Student: The target is GimC subunit beta, from the TACK group: MRMSSEDFLQAKAEELLNELNQVATQLASLKAEYSSIEEALNRLEKLGDVDEVFERIGVIYVKRDRESVIVELKAAKEALETTIKSLEKKERDLRETLNRMLQPTQGS

The starting binder is this antibody Fv: VH: QVQLQQWGAGLLKPSETLSLTCAVYGGSFSYYAWSWIRQPPGKGLEWIGEIDFRGQTNYNPSLKSRVTMSVDTSKNQFSLKVSSVTAADTAVYFCARSLFNQPLMDVWGKGTTVTVSS VL: QSVLTQPPSASGTPGQRVSISCSGSSSLIFLSQVWWYQQLPGTAPKLLIFDDDERPSGVPDRFSGSKSGTSASLAISGLRSEDEADYYCAAGGFSTQVRVFGTGTKVTVL

Here is the predicted structure of the unmutated complex.
Amino acid sequence: MRMSSEDFLQAKAEELLNELNQVATQLASLKAEYSSIEEALNRLEKLGDVDEVFERIGVIYVKRDRESVIVELKAAKEALETTIKSLEKKERDLRETLNRMLQPTQGS
Amino acid sequence: QVQLQQWGAGLLKPSETLSLTCAVYGGSFSYYAWSWIRQPPGKGLEWIGEIDFRGQTNYNPSLKSRVTMSVDTSKNQFSLKVSSVTAADTAVYFCARSLFNQPLMDVWGKGTTVTVSS
Amino acid sequence: QSVLTQPPSASGTPGQRVSISCSGSSSLIFLSQVWWYQQLPGTAPKLLIFDDDERPSGVPDRFSGSKSGTSASLAISGLRSEDEADYYCAAGGFSTQVRVFGTGTKVTVL
């Protein structure tokens, strides 16, 4: 069950690339959701004399208090910001590790 | 400022079902995952599982056949059930919060001691 | 199964630096994020380090985390008597959603 050193490095690099792709896919999805929440907040703040809005749940719409929705969306935005920052750090760390694996060793 | 308050029955007989509840105060329930962790007396921490705000679950494989978690978003509560308990399930049980898509916990409850008698 | 191994104990005198290692498989440490918890006697764990090396607000900068390969480390510089506690590393993968705590290290201040 032993692999050559080149086979081991290739297997490890493939593992890294798979994890990097998973993180990148999650980041794209979360950033899209974050942008959607930002747009909703911007529009809700510009509505003026509107006290109630509708939330879509599957095939129905449920009436919601506008200010309650704003509070919930701000909380969601904060949670997403923190998660996105953590995943961006993980993405950078994975890319740096992969780069070091694929480059010749240089003395310092 | 988020606080977790937990409760449930602390003394059980073998074969009974452990049932614990954790309430979330001072923060949003959405875009978080909610975890249960246990610690037998004098021993280390063991992750039991998590449930996210949409109800998706992820359980420790060694416990999966006996564990059920649920959420009640209207009350900002989540719950743990462990069926068919034995003395090995005696532990302090903690609830905890993790950020959505974060694997680990940033806010913890104070713990509930559960003892399974012989 | 997945295991994160820590030394069972570590000690130092006030003012010294103590390091705690956390070793595991590449999928546990290399491909995931490592977190550290402090557990004072009779209390719940408290987050000390997240995402390998980040400190939450309110955690003194004498606590630091690092990760290299399949090993992570928590360092406590300027050791104080209130640092006497149990310390746990933890790791979890994004794709596998595995969550594992280390075996724990009791730190004693001499």

Where do they meet?

Tutor: On a helical surface, where leucines and alanines lie among charged residues such as Glu19, Glu33 and Lys89. Binder residues carry HC or LC, for heavy or light chain, and are numbered sequentially along each; unprefixed residues are the target's. All structures here are modeled, so every effect on binding is a prediction, not a measurement.

Student: HC Phe100 rests on Leu30 and makes a backbone hydrogen bond to Thr83, while LC Ser95 hydrogen-bonds to Glu19 and touches Gln22. Would HC F100Y with LC S95Q make the complex more or less stable?

Tutor: More stable, by prediction, so this becomes the parent sequence, the base for further swaps. HC Tyr100 stays on Leu30, LC Gln95 only grazes Asn18, Glu19 and Gln22, and HC Asn101 gains a hydrogen bond to Gln26. That bond may help, but neither swap can be credited alone.

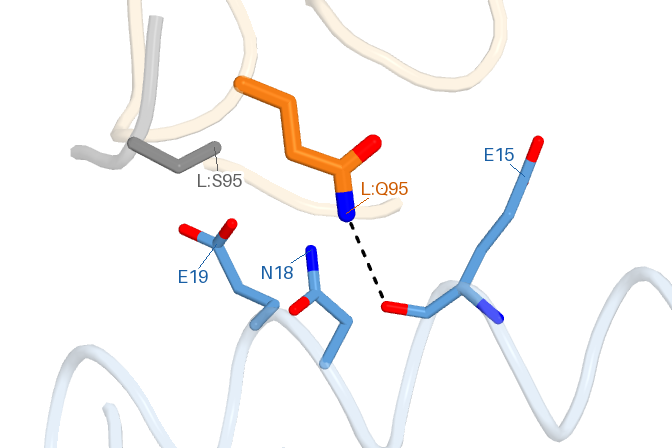
LC S95Q near Glu15, Asn18 and Glu19, with the old binder overlaid on the new pose (old side chain gray, new orange, target blue). Each close-up shows one of several predicted models, with close polar atoms joined by dashes; some don't hold up in repeat predictions, and the text doesn't count them.

Student: HC Tyr32 touches Ala79, and HC Gln102 touches Leu87. Is HC Y32L with HC Q102D expected to keep, gain or lose binding?

Tutor: Likely to lose a great deal. No reliable pose emerges; perhaps the smaller leucine fits poorly, or aspartate's charge is unwelcome beside Leu87.

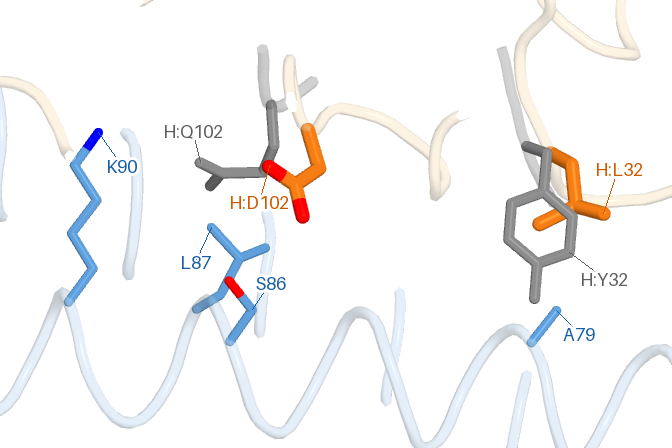
HC Y32L and Q102D on the parent's pose, near Ala79, Ser86, Leu87 and Lys90.

Student: How does binding shift with HC Q102P, again beside Leu87, plus LC D53L, where aspartate forms a salt bridge with Lys89?

Tutor: Sharply downward, in the prediction, with no dependable placement. Proline may distort the loop, and leucine cannot pair with a charge.

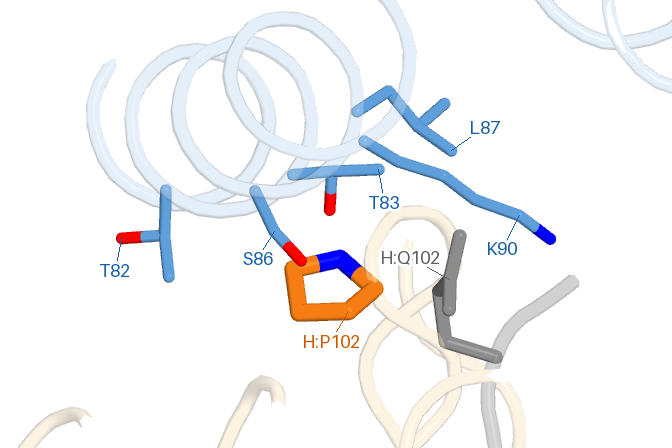
HC Q102P on the parent's pose, near Thr83, Ser86 and Leu87.

Student: HC Tyr31 lies against Ile37, Ala76 and Leu80, and LC Ser32 grazes Lys90. Should HC Y31N with LC S32D bind worse than the parent sequence?

Tutor: Yes, it is predicted to be far worse, and its position is uncertain. Asparagine is probably too small and polar for that hydrophobic patch.

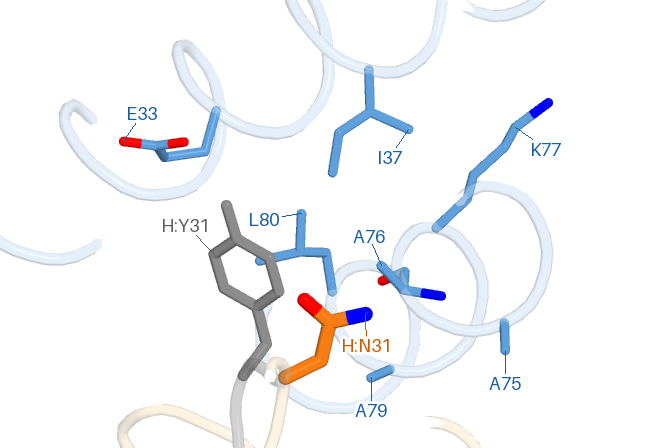
HC Y31N on the parent's pose, near Glu33, Ile37, Ala76 and Leu80.

Student: HC Gly27 has no steady contact, and HC Tyr100 sits on Leu30. Would HC G27R with HC Y100R raise or lower stability?

Tutor: The modeled complex is less stable. HC Arg27 brushes Glu78, and HC Arg100 forms a salt bridge with Glu33, which may not repay losing the ring on Leu30.

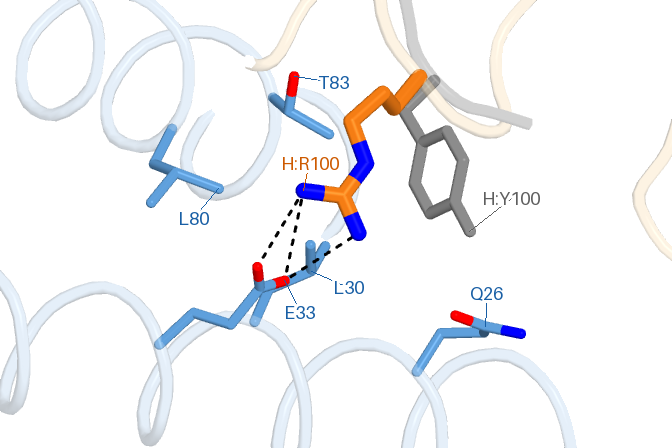
HC Y100R near Gln26, Leu30 and Glu33.

Student: Does binding hold with HC Y31R, at the Ile37, Ala76 and Leu80 patch, plus LC Q95S, where glutamine skims Asn18, Glu19 and Gln22?

Tutor: A large loss is expected, and no clear pose forms. Arginine's charge plausibly suits that nonpolar patch badly.

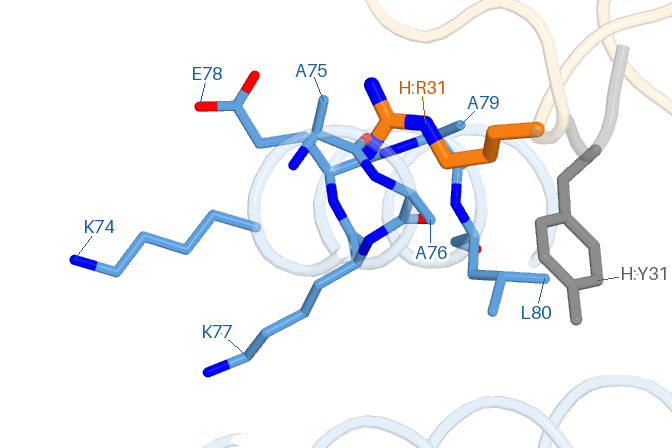
HC Y31R on the parent's pose, near Ala76, Ala79 and Leu80.

Student: At those same two sites, how does binding shift with HC Y31F and LC Q95S?

Tutor: The computed shift is downward. The binder adopts a different pose, with HC Phe31 against Gln10, Ala13, Glu14, Leu17 and Leu102, and LC Ser95 lacking a steady partner. Tyrosine's hydroxyl may help set the orientation, though the second swap clouds that reading.

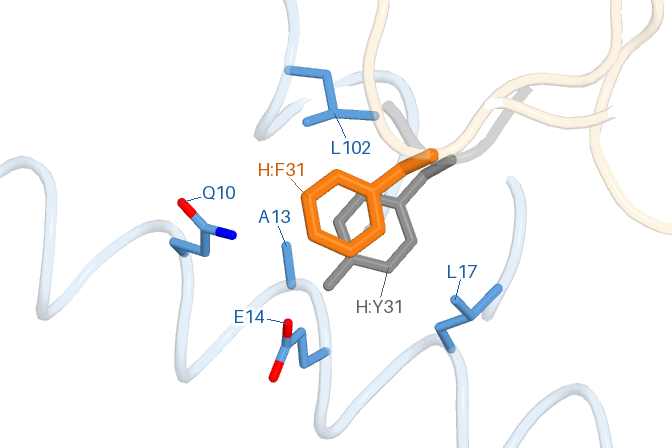
HC Y31F near Gln10, Ala13, Glu14, Leu17 and Leu102, with the old binder overlaid on the new pose.

Student: Take HC Y31L, at the Ile37 patch, with HC N101Y, where asparagine hydrogen-bonds to Gln26. Should this mutant bind worse?

Tutor: Yes, far worse by prediction, with no trustworthy pose. Hydrophobicity alone may not replace the ring, and the Gln26 bond is also at risk.

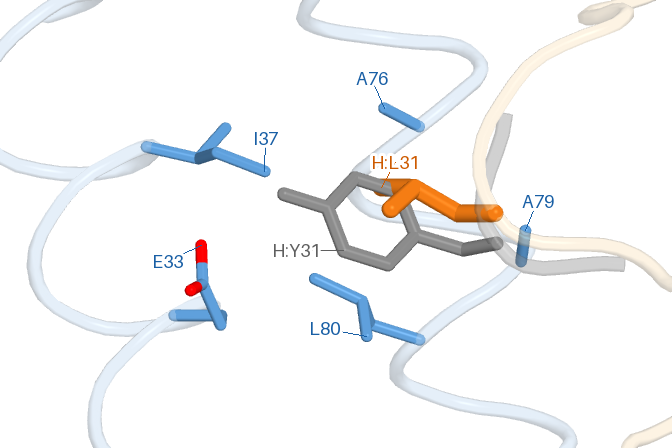
HC Y31L on the parent's pose, near Glu33, Ile37, Ala76 and Leu80.

Student: LC Gly93 has no steady contact, and LC Gln95 still skims Asn18, Glu19 and Gln22. Would LC G93L with LC Q95S make the complex more or less stable?

Tutor: More stable, as modeled, and it becomes the parent sequence. LC Leu93 leans on Glu19, while LC Ser95 touches Asn18 and hydrogen-bonds to Glu19 through both backbone and side chain. LC Ser27 gains a hydrogen bond to Glu15, and LC Glu54 trades simple contact with Lys89 for a salt bridge, though HC Asn101 loses its Gln26 bond. Leucine probably adds contact surface while the short serine fits closely against Glu19.

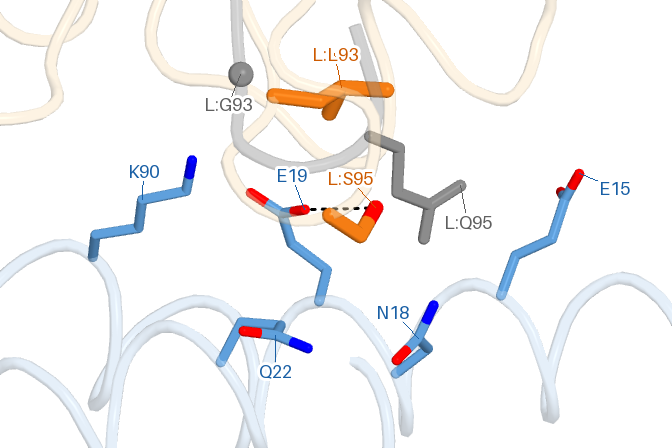
LC G93L and Q95S near Glu15, Asn18, Glu19 and Gln22.

Student: HC Asn101 now just brushes Gln26. LC Phe94 contacts Gln22, Val23, Gln26 and Leu87, with a backbone hydrogen bond to Glu19. Is HC N101E with LC F94S expected to keep, gain or lose binding?

Tutor: Likely to gain, and both swaps join the parent sequence. HC Glu101 lies against Gln26, and both new residues hydrogen-bond to it; LC Ser94 also retains Gln22 and the Glu19 bond. Satisfying Gln26's amide seems to outweigh the lost hydrophobic contacts.

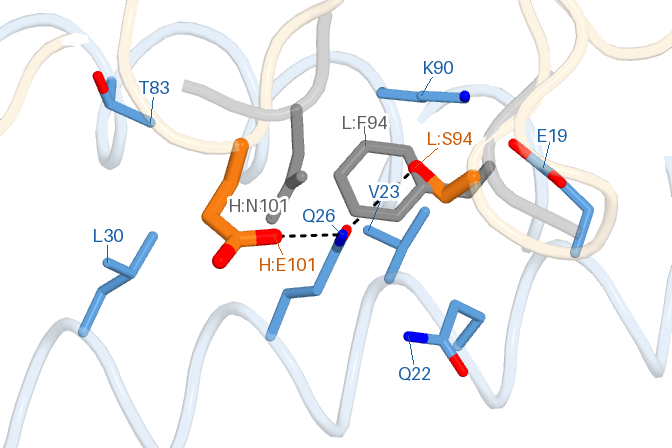
HC N101E and LC F94S near Glu19, Gln22, Val23 and Gln26.

Student: HC Arg54 forms a salt bridge with Glu33, and LC Gln33 hydrogen-bonds to Ser86 and touches Lys90. How does binding shift with HC R54Y and LC Q33Y?

Tutor: Steeply downward, the prediction says. HC Tyr54 hardly reaches Glu33. LC Tyr33 hydrogen-bonds to Asp93 and the backbones of Lys89 and Lys90, but LC Phe30 leaves Leu16, and LC Asp51 loses contacts with Ser86 and Lys89. The new bonds apparently cannot offset the missing salt bridge and disturbed neighbors.

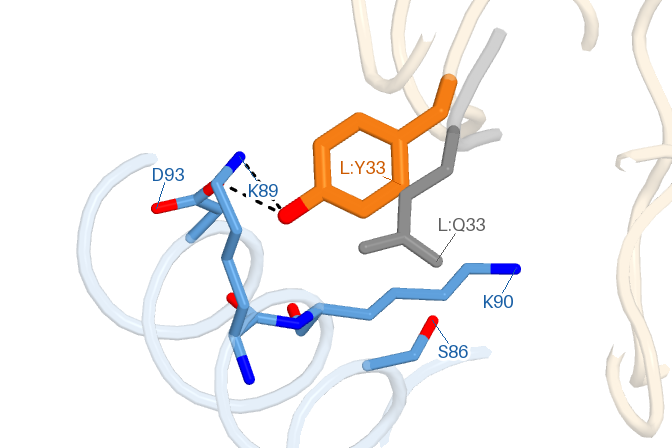
LC Q33Y near Ser86, Lys89, Lys90 and Asp93.

Student: HC Tyr31 now hydrogen-bonds to Glu33 besides covering its patch, and LC Phe30 contacts Leu16 and Thr97. Should HC Y31M with LC F30Y bind worse?

Tutor: Yes, much worse is expected, and no pose is convincing. Methionine lacks the ring and hydroxyl, while an added hydroxyl may sit poorly near Leu16.

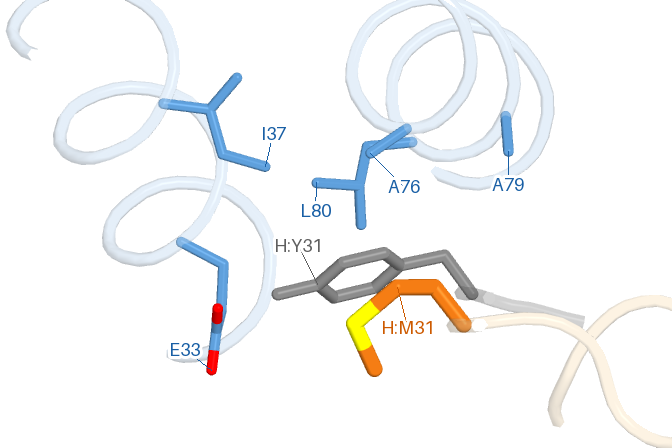
HC Y31M on the parent's pose, near Glu33, Ile37, Ala76 and Leu80.

Student: HC Ser30 grazes Ala79, and LC Asp53 pairs with Lys89. What would HC S30D with LC D53R do to stability?

Tutor: The computed complex is far less stable. The pose changes, leaving HC Asp30 faintly touching Leu102 and LC Arg53 without a steady partner. Placing a positive charge opposite Lys89 is a plausible cause.

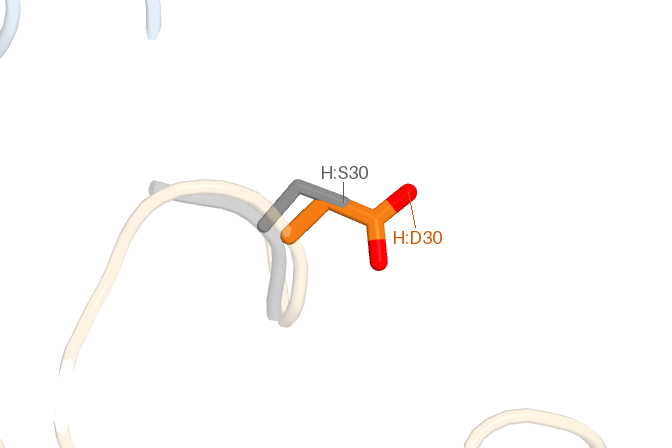
HC S30D, with the old binder overlaid on the new pose and no target residue close enough to draw.

Student: HC Tyr32 rests on Ala79, and LC Leu31 on Glu15 and Leu16. Does HC Y32I with LC L31R keep, gain or lose binding?

Tutor: It is predicted to lose heavily. HC Ile32 still meets Ala79, HC Ser28 reaches Ala75, and LC Arg31 forms a salt bridge with Glu15 but leaves Leu16. LC Leu93 and LC Ser94 lose Glu19, and HC Glu101 sits less snugly on Gln26, suggesting a poorer overall fit.

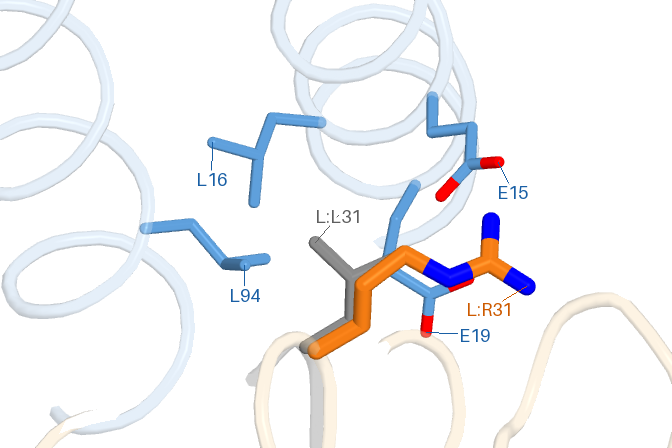
LC L31R near the target's Glu15, Leu16, Glu19 and Leu94.

Student: HC Tyr31 holds Glu33 and the Ile37 patch, while LC Ser94 engages Glu19, Gln22 and Gln26. How does binding shift with HC Y31L and LC S94N?

Tutor: Far downward, as computed. Without a credible pose, contacts cannot explain it, but replacing HC Tyr31 is again the suspect.

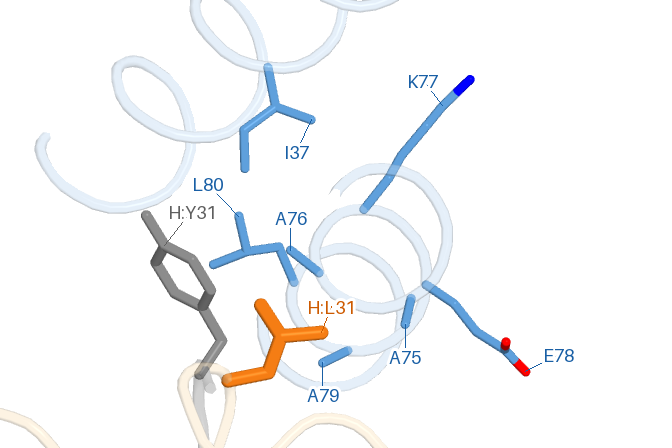
HC Y31L on the parent's pose, near Ile37, Ala76 and Leu80.

Student: Beside LC Ser94 and those same partners, LC Ser95 holds Asn18 and Glu19. Should LC S94L with LC S95T bind worse?

Tutor: No, predicted binding is about the same, so the parent sequence stays. LC Leu94 trades the Gln26 bond for contact with Val23, and LC Thr95 preserves the Glu19 bonds. HC Glu101 loses its Gln26 hydrogen bond, while HC Ser28 reaches Ala75. Added packing may balance the lost bonds.

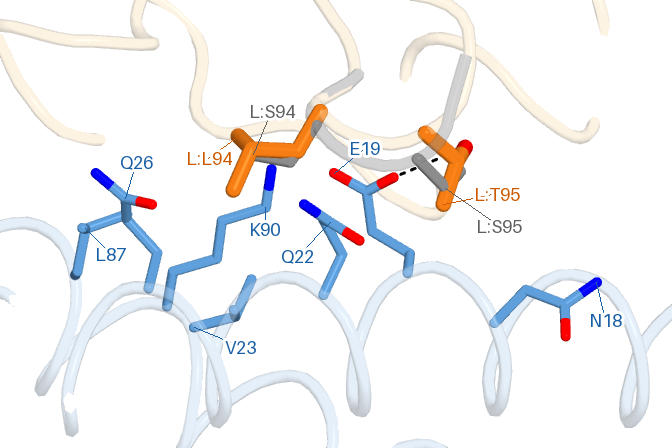
LC S94L and S95T near Asn18, Glu19, Val23 and Gln26.

Student: Which design ranks best overall?

Tutor: The one carrying HC F100Y, HC N101E, LC G93L and LC F94S, with LC Ser95 as at the start. It is predicted to bind far better than the starting binder, with moderate confidence in the interface.

Its sequence is: VH: QVQLQQWGAGLLKPSETLSLTCAVYGGSFSYYAWSWIRQPPGKGLEWIGEIDFRGQTNYNPSLKSRVTMSVDTSKNQFSLKVSSVTAADTAVYFCARSLYEQPLMDVWGKGTTVTVSS VL: QSVLTQPPSASGTPGQRVSISCSGSSSLIFLSQVWWYQQLPGTAPKLLIFDDDERPSGVPDRFSGSKSGTSASLAISGLRSEDEADYYCAAGLSSTQVRVFGTGTKVTVL

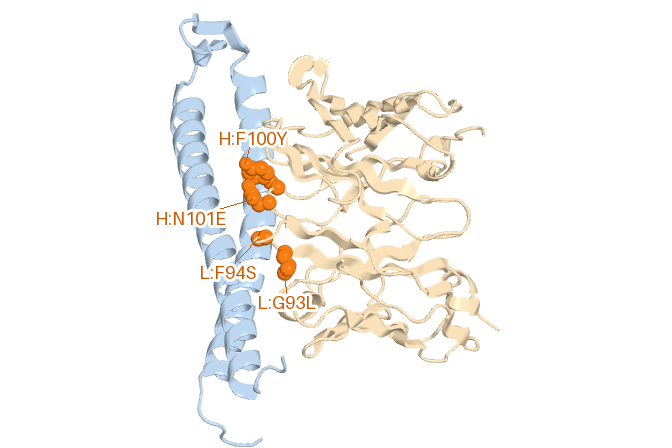
The whole final complex, target pale blue and binder pale orange, with side chains that differ from the start as orange spheres.

Student: So what does this target want from a binder?

Tutor: Since swaps come in pairs, individual roles are inferences. The predictions favor tyrosine at HC 31, its ring on Ile37, Ala76 and Leu80 and its hydroxyl toward Glu33, with further aromatics at HC 32 and HC 100 for Ala79 and Leu30. They favor hydrophobic residues at LC 30 and LC 31 over Leu16, and complementary charges: HC Arg54 for Glu33, LC Asp53 and LC Glu54 for Lys89. Glutamines at HC 102 and LC 33 suit Ser86, and HC Glu101 suits Gln26. Around Glu19, they favor leucine at LC 93 and a small hydroxyl side chain at LC 95, while LC 94 appears to accept serine or leucine.

They argue against replacing HC Tyr31, removing or reversing the charge at LC 53, and giving up hydrophobic contact with Leu16 or Leu30 for a new salt bridge.